# Editing a minibinder against a Eubacteriales acetyltransferase

Target acetyltransferase, possibly one domain of the protein: MILDRCGNNVNICNMSSFSTRVETGNNSGIGYKAKITGPCTIGDNVIMGPEVYVFTKNHIIDDVNIPIKYQGSTEDKRVYIGNDCWIGCRAMLMPGVKIGKGAVVGAGAVVTKDVPDFAVVCGGYQLRF

Starting binder, 63 residues: MDRVKVKAKDIDDLSLQVQMADKYLDQNGIPAVMGIDEDGNLVIFLRPQDAEKVRQWARRVLN

The predicted pose of the binder on its target:
């Protein structure tokens, strides 16, 4: 597999699957068994745990009379992961989200909205209240 | 905080569930955090007062 753009010192782990429209900066990685279904920009110094999922299209669900699988999908919405992020294992990033620089996405987190710079998003394994 | 768990067939099914749940939660103004558990299922973390309503919705819509 060939990345669209790739910086220096990039680690691509075994069993990963990713679109040709994926870009990475320097000193970043794509984790073991990661799945990136479409365009994604990964910045510099990004740590990505195993089994991270990035989706860039949603299902079209407009016609209640047609099963969802026959309605197609939206256009790709590029996902952005800023510099210096840590993306925990089994995190899921939904179409179009922007992960701000220095953010931490906890293991198992489902991210449907942009994450501010330096924010921490809790995951399913790490939530305590 | 209460949990609503929704079983997923595979990762693509899970993505659809997330899409639908996010829309429902936003439309109804329900504060929630979503995550994926160790078995690959969707877990929605909710205030106790919202849990049963969301559970019933999920049962009808997501199975």
């Amino acid at each position: 597999m060939i990345l669209d753009r790739c910086g220096n010192n990039v680690n691509i782990c075994n069993m990963s699957s990713f679109s040709t429209r994926v870009e990475t900066g320097n000193n970043s990685g794509i984790g073991y068994k990661a799945k990136i279904t479409g365009p994604c920009t990964i910045g510099d110094n990004v740590i990505m745990g195993p089994e991270v999922y990035v989706f860039t299209k949603n299902h079209i669900i407009d016609d209640v009379n047609i099963p969802i699988k026959y309605q197609g999908s939206t256009e790709d919405k590029r996902v952005y992961i800023g510099n210096d992020c840590w993306i925990g294992c089994r995190a899921m990033l939904m179409p179009g989200v922007k992960i701000g620089k220095g953010a931490v996405v906890g293991a198992g987190a489902v991210v449907t909205k942009d994450v501010p710079d330096f924010a921490v998003v809790c995951g399913g394994y790490q939530l305590r209240f | 905080m209460d949990r609503v768990k929704v079983k997923a067939k595979d990762i693509d099914d899970l993505s659809l569930q997330v899409q639908m749940a996010d829309k429902y939660l936003d439309q109804n103004g329900i504060p929630a955090v979503m995550g994926i558990d160790e078995d690959g299922n969707l877990v929605i973390f909710l205030r106790p007062q919202d849990a049963e309503k969301v559970r019933q919705w999920a049962r009808r819509v997501l199975n």

The site is made of loops. The binder's first helix lies against the target's hydrophobic Phe55, Met92, Met94 and Val110, with salt bridges to target Lys35 and Lys113. Its second strand forms backbone hydrogen bonds with target Gly108 and Val110. All structures and binding effects here come from computation, not measurement.

## Trial 1: serine 15 to aspartate, glutamine 19 to aspartate

In the first helix, Ser15 touches target Phe55, while Gln19 meets target Asn58 and hydrogen-bonds to the His59 backbone. What if both become aspartate?

Prediction: The pair underperforms in silico. No reliable bound arrangement emerges, so contacts cannot explain the result or single out either edit.

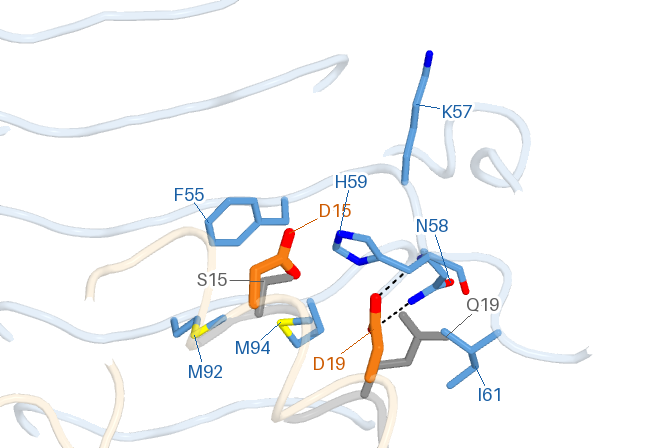
Aspartates replacing Ser15 and Gln19, old side chains gray and new orange, with target residues including Phe55, Asn58 and His59 in blue. In every panel, a dashed line is a polar contact in that particular model; the discussion ignores those that don't recur across predictions.

## Trial 2: valine 18 to isoleucine

The binder's Val18 nestles among target Met92, Met94 and Val110. How does isoleucine fare there?

Prediction: Predicted binding is weaker. Ile18 keeps those partners, but binder Asp12 loses its salt bridge to target Lys35. The extra bulk may nudge the helix.

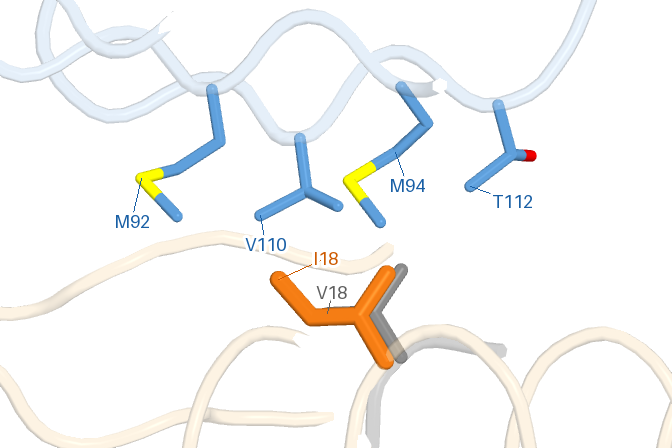
Valine 18 to isoleucine, with target Met92, Met94 and Val110.

## Trial 3: glycine 40 to aspartate

Gly40, in the binder's third strand, has no lasting target contact. What does aspartate do here?

Prediction: Predicted binding is essentially unchanged, so the starting design stays. Asp40 forms a salt bridge with target Arg90, which also bonds to the backbone of binder Asp37. The cost of shedding water may offset these gains.

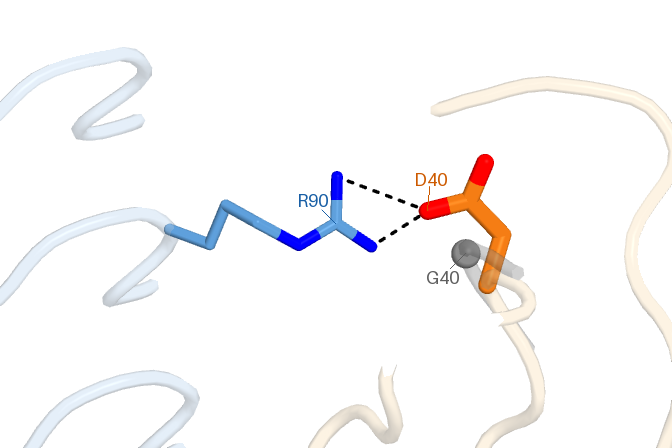
Glycine 40 to aspartate, with target Arg90.

## Trial 4: valine 33 to serine

Val33, in the binder's second strand, leans on target Leu127. What happens with a small, polar serine?

Prediction: The edit outperforms the start in silico and is carried forward. Ser33 touches target Gln126 and hydrogen-bonds to its backbone, suggesting that a polar partner suits this stretch.

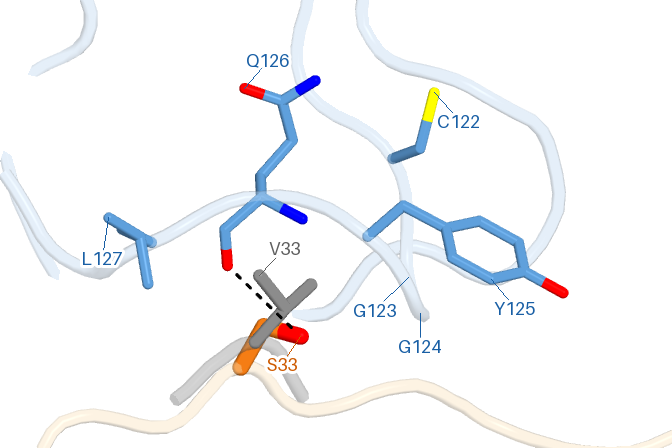
Valine 33 to serine, with target Gln126 and Leu127.

## Trial 5: aspartate 12 to glutamate

The binder's Asp12 forms a salt bridge with target Lys35. Does lengthening it to glutamate matter?

Prediction: The variant roughly ties the best design so far in silico and is not kept. Glu12 makes the same bridge, probably because flexible lysine accommodates either length.

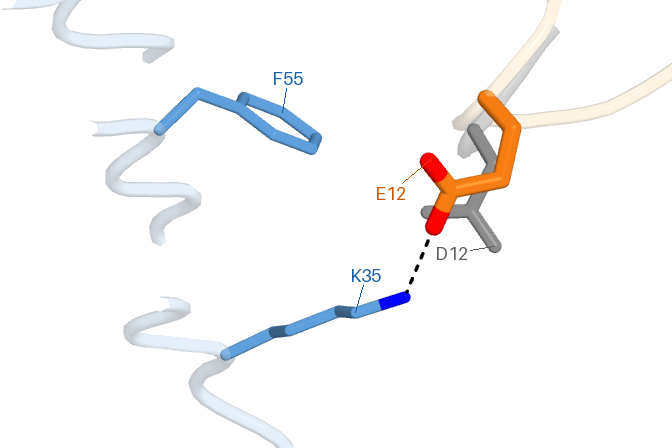
Aspartate 12 to glutamate, with target Lys35 and Phe55.

## Trial 6: serine 15 to aspartate

The binder's Ser15 rests against target Phe55. How does aspartate fare here with binder Gln19 left intact?

Prediction: Predicted binding is stronger, and Asp15 joins Ser33. It retains the Phe55 contact and hydrogen-bonds to target His59. Binder Gln19 gains target Met94 and the Lys57 backbone, and binder Met20 reaches target Ile61, although binder Ile11 leaves target Met92. The new bond may settle the helix against this loop.

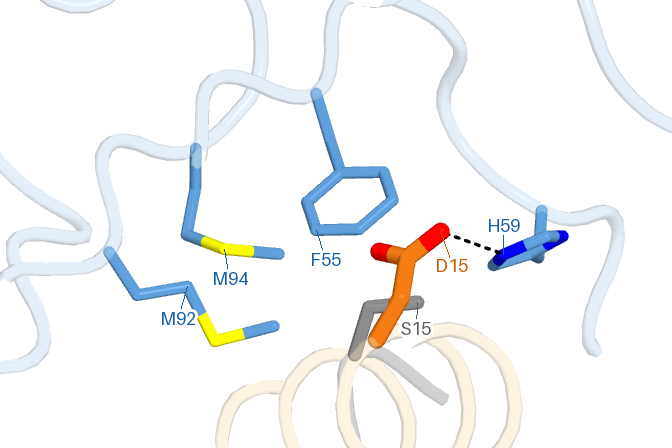
Serine 15 to aspartate, with target Phe55 and His59.

## Trial 7: lysine 23 to asparagine, glutamate 38 to glutamine

The first helix's Lys23 lies along target Ile61 and Val64, bonding to the Ile61 backbone. Glu38, in a binder loop, makes a backbone hydrogen bond to target Arg90. What if they become asparagine and glutamine?

Prediction: This design underperforms in silico by a wide margin. Asn23 has no stable contact, Gln38 only grazes Arg90, and binder Gln19 and Met20 lose packing. Shorter reach at 23 may matter, but this trial cannot separate the edits.

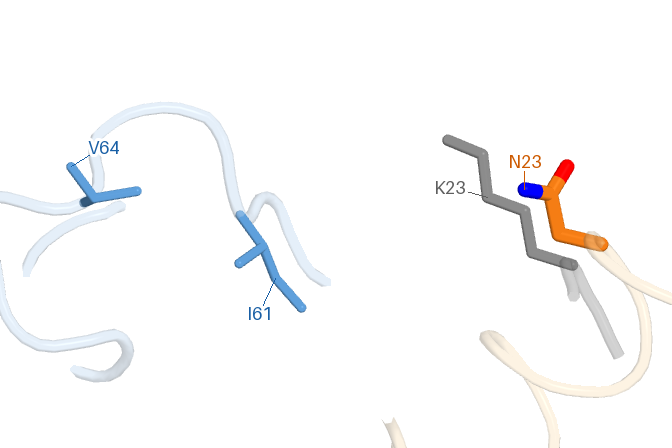
Lysine 23 to asparagine, with target Ile61 and Val64.

## Trial 8: leucine 14 to valine, leucine 16 to serine

In the first helix, Leu14 touches target Met92, and Leu16 touches target His59 and Ile68. What follows from valine at 14 and serine at 16?

Prediction: Predicted binding is far weaker. Val14 still reaches Met92, but Ser16 hardly meets its partners, and binder Met20, Lys23 and Tyr24 lose target Val64. Lost hydrophobic bulk at 16 is a plausible cause, though not isolated.

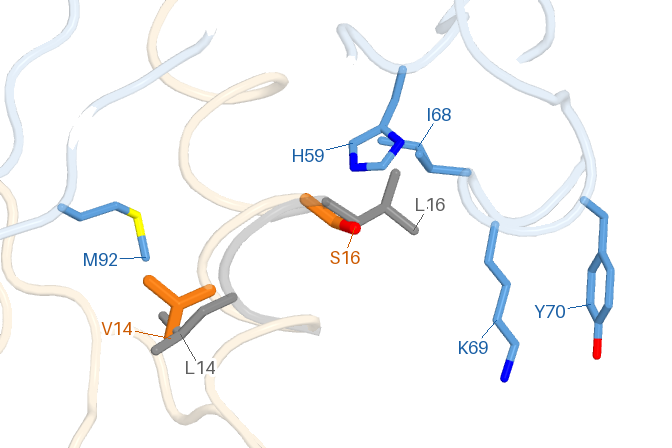
Leucine 14 to valine and leucine 16 to serine, with target His59, Ile68 and Met92.

## Trial 9: glutamine 19 to glycine

The binder's Gln19 now hydrogen-bonds to the backbones of target Lys57 and His59 while touching Asn58, His59 and Met94. What does glycine do?

Prediction: It underperforms in silico. Gly19 merely brushes target Ile61. Losing the amide's bonds probably hurts, and glycine may also loosen the helix.

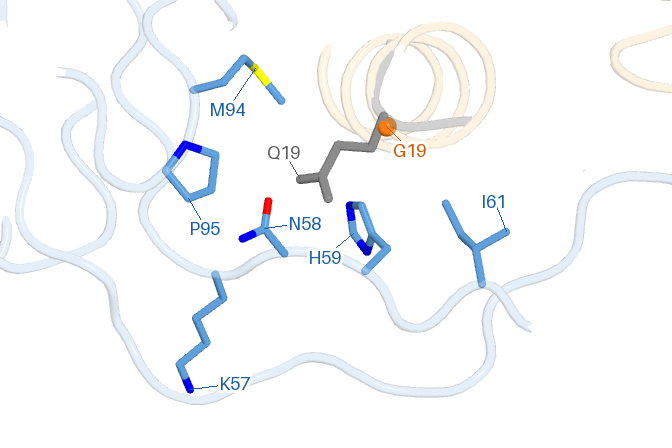
Glutamine 19 to glycine, with target Lys57, His59 and Ile61.

## Trial 10: glycine 40 to aspartate, phenylalanine 45 to arginine

In the third strand, Gly40 grazes target Arg90, and Phe45 covers target Gly123 and Gly124. How do aspartate at 40 and arginine at 45 fare together?

Prediction: They outperform the best design so far in silico, and both are kept. Asp40 forms a salt bridge with Arg90, while Arg45 scarcely reaches the glycines. Binder Ile11 regains target Met92, and binder Glu38 meets target Tyr125. Asp40 alone made little difference in an earlier design, so the bridge cannot simply take the credit.

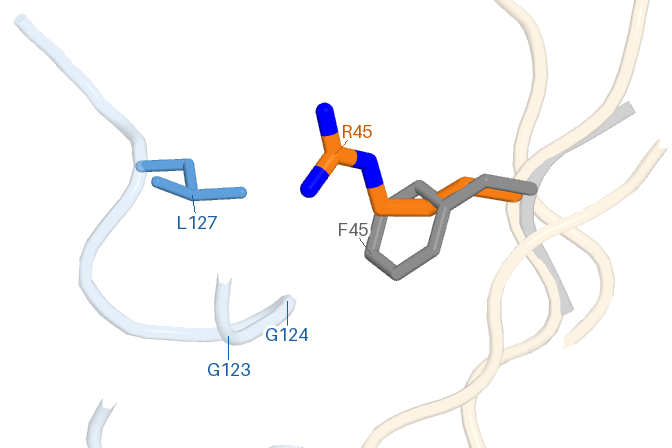
Phenylalanine 45 to arginine, with target Gly123, Gly124 and Leu127.

## Trial 11: aspartate 15 to serine

The binder's Asp15 touches target Phe55 and bonds to His59. What if serine returns?

Prediction: Predicted binding is much weaker. Ser15 keeps Phe55 but loses the bond, and the contacts that binder Gln19 and Met20 gained in trial 6 vanish. This supports the idea that Asp15 positions its neighbours.

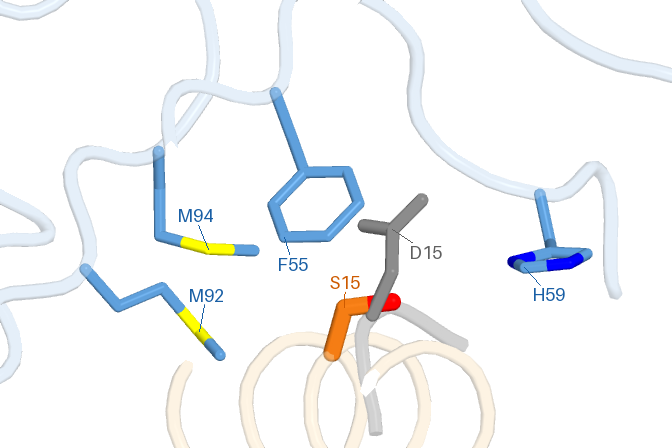
Aspartate 15 to serine, with target Phe55 and His59.

## Trial 12: aspartate 12 to glutamate, leucine 16 to tryptophan

Binder Asp12 pairs with target Lys35, and binder Leu16 sits against target His59 and Ile68. What comes of enlarging them to glutamate and tryptophan?

Prediction: The combination underperforms in silico. Glu12 keeps the bridge, while Trp16 trades Ile68 for target Lys69. Binder Met20 and Val61 also lose Ile68, and binder Ile11 loses target Met92. Since Glu12 was neutral earlier, the bulky ring is the likelier cause.

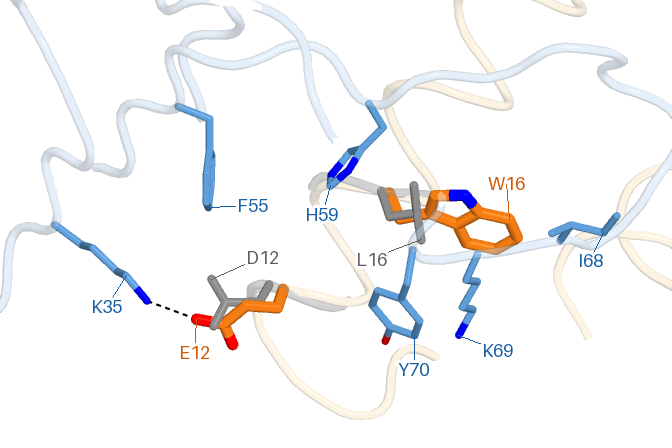
Aspartate 12 to glutamate and leucine 16 to tryptophan, with target Lys35, His59, Ile68 and Lys69.

## Trial 13: aspartate 15 to proline, glutamine 19 to arginine

Binder Asp15 bonds to target His59, and binder Gln19 to the target backbone at Lys57 and His59. What happens with proline at 15 and arginine at 19?

Prediction: Far weaker binding is predicted. Pro15 touches target Phe55 without bonding to His59. Arg19 keeps the His59 backbone bond but loses Lys57, and binder Ile11 slips off target Phe55 and Met92. Proline may distort the helix, though either edit could contribute.

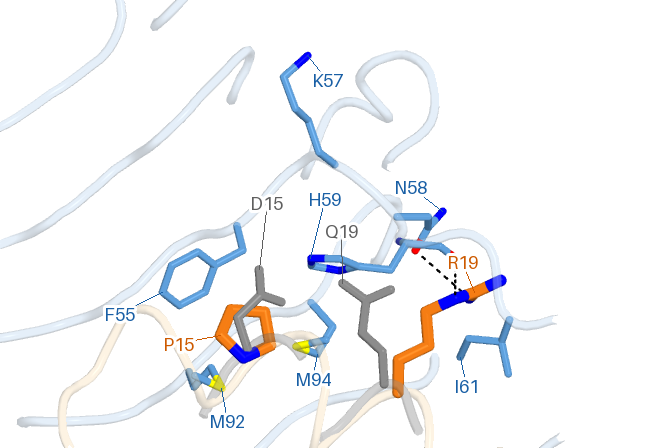
Aspartate 15 to proline and glutamine 19 to arginine, with target Phe55, Lys57 and His59.

## Trial 14: leucine 62 to alanine

Leu62, in the binder's second helix, contacts target Ile68. How does alanine compare?

Prediction: Alanine underperforms in silico. It makes no lasting contact, and binder Met20, Lys23 and Tyr24 lose target Val64. Leucine may help hold this target loop against both helices.

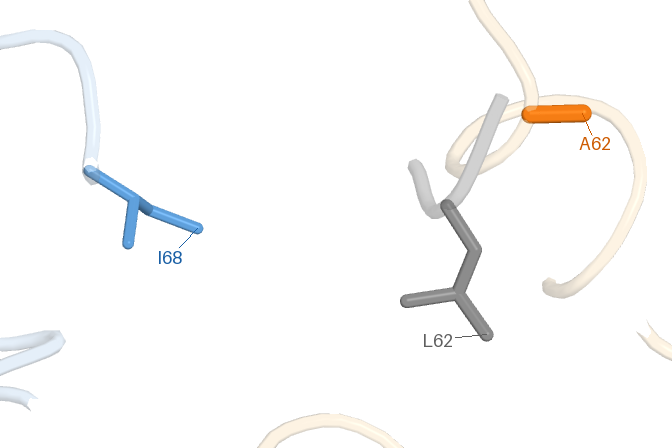
Leucine 62 to alanine, with target Ile68.

## Trial 15: aspartate 37 to proline, tryptophan 57 to serine

The second strand's Asp37 makes a backbone hydrogen bond to target Arg90, and the second helix's Trp57 bonds to the backbone of target Val64. What if they become proline and serine?

Prediction: The design underperforms heavily in silico, with no dependable bound structure to explain why. Proline lacks a backbone NH and serine lacks tryptophan's reach, so either might break a bond.

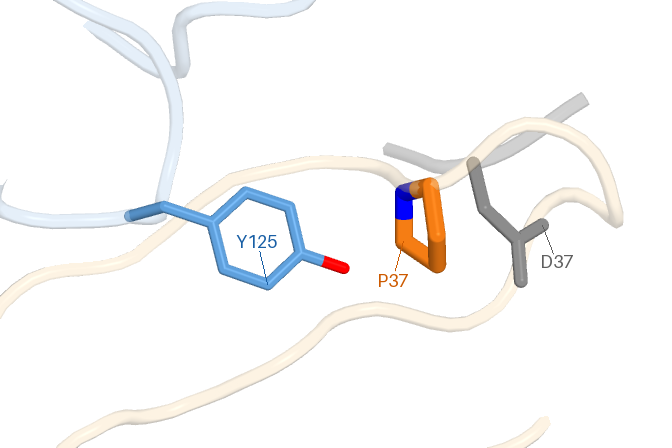
Aspartate 37 to proline, with target Tyr125.

## Trial 16: lysine 23 to asparagine

The binder's Lys23 spans target Ile61 and Val64 and bonds to the Ile61 backbone. What does asparagine do by itself?

Prediction: Predicted binding is far weaker. Asn23 only skims Ile61, and binder Met20, Tyr24 and Gln27 lose Val64. Lysine's long chain apparently supplies both packing and reach, so this edit could account for trial 7.

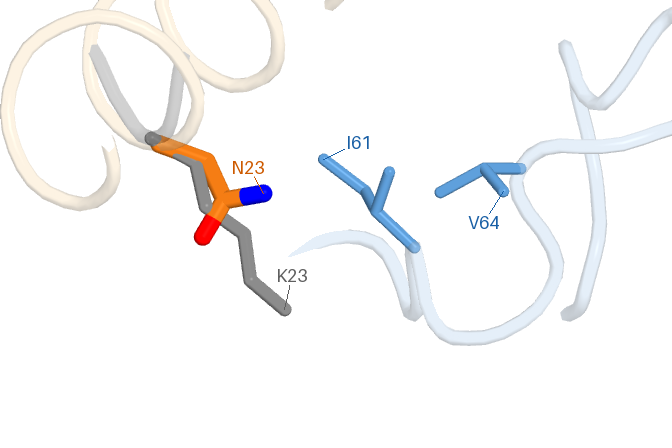
Lysine 23 to asparagine, with target Ile61 and Val64.

## Trial 17: valine 61 to tryptophan

The binder's Val61, in the second helix, touches target Asn65 and Ile66 and bonds backbone to backbone with Ile68. How does tryptophan fare?

Prediction: It greatly underperforms in silico. Trp61 holds no stable contact, and binder Met20, Lys23 and Tyr24 lose target Val64. The ring is probably too large to fit against the loop.

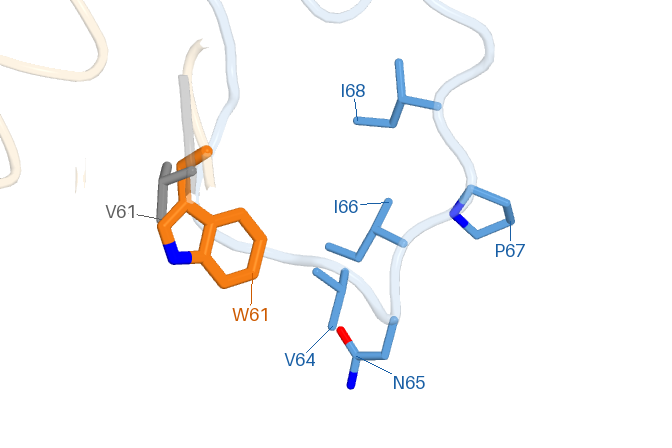
Valine 61 to tryptophan, with target Asn65, Ile66 and Ile68.

## Trial 18: glutamine 19 to leucine, arginine 60 to histidine

Binder Gln19 bonds to the target backbone at Lys57 and His59, and the second helix's Arg60 does so at Asn65. What follows from leucine at 19 and histidine at 60?

Prediction: Weaker binding is predicted. Leu19 lies against target His59, Met94 and Pro95, while His60 just grazes target Asn65 and Pro67. Binder Leu16 and Gln17 gain packing as Ile11 and Gln27 lose some. The new packing seemingly cannot repay the lost hydrogen bonds, though neither edit is isolated.

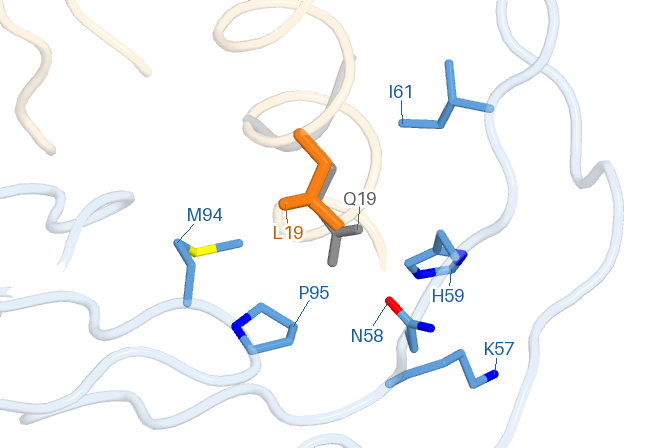
Glutamine 19 to leucine, with target His59, Met94 and Pro95.

## The final design

The best design overall comes from trial 10: MDRVKVKAKDIDDLDLQVQMADKYLDQNGIPASMGIDEDDNLVIRLRPQDAEKVRQWARRVLN

It carries serine 15 to aspartate, valine 33 to serine, glycine 40 to aspartate and phenylalanine 45 to arginine. Its predicted binding is far stronger than the start's, and its interface is modelled with confidence.

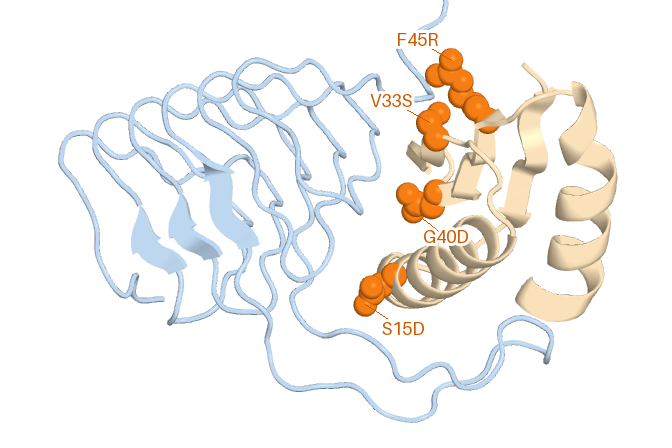
The final complex, target pale blue and binder pale orange, with side chains that differ from the start as orange spheres.

## What this target wants from a binder

The predictions favor a hydrophobic centre, with binder Ile11, Leu14, Val18, Met34 and Ile36 covering the patch around target Met92 and Val110, and the second strand bonding to the target backbone. Acidic side chains at binder positions 12, 22, 26 and 40 meet target Lys35, Lys113 and Arg90, although Asp40 brings a gain only in the trial that also adds Arg45. Serine is favored over valine at binder position 33.

Along the target loop from Lys57 to Ile68, the predictions favor well-placed hydrogen bonds from the binder: a carboxylate at 15, glutamine's amide at 19 and a long lysine at 23. Binder Leu16, Met20, Val61 and Leu62 add moderately sized hydrophobic side chains, while Trp57 and Arg60 bond to the loop's backbone.

The predictions argue against shortening binder residues 19, 23 or 62, returning 15 to serine, or enlarging 18 or 61. Paired edits also caution, less conclusively, against serine or tryptophan at 16 and proline at 15 or 37.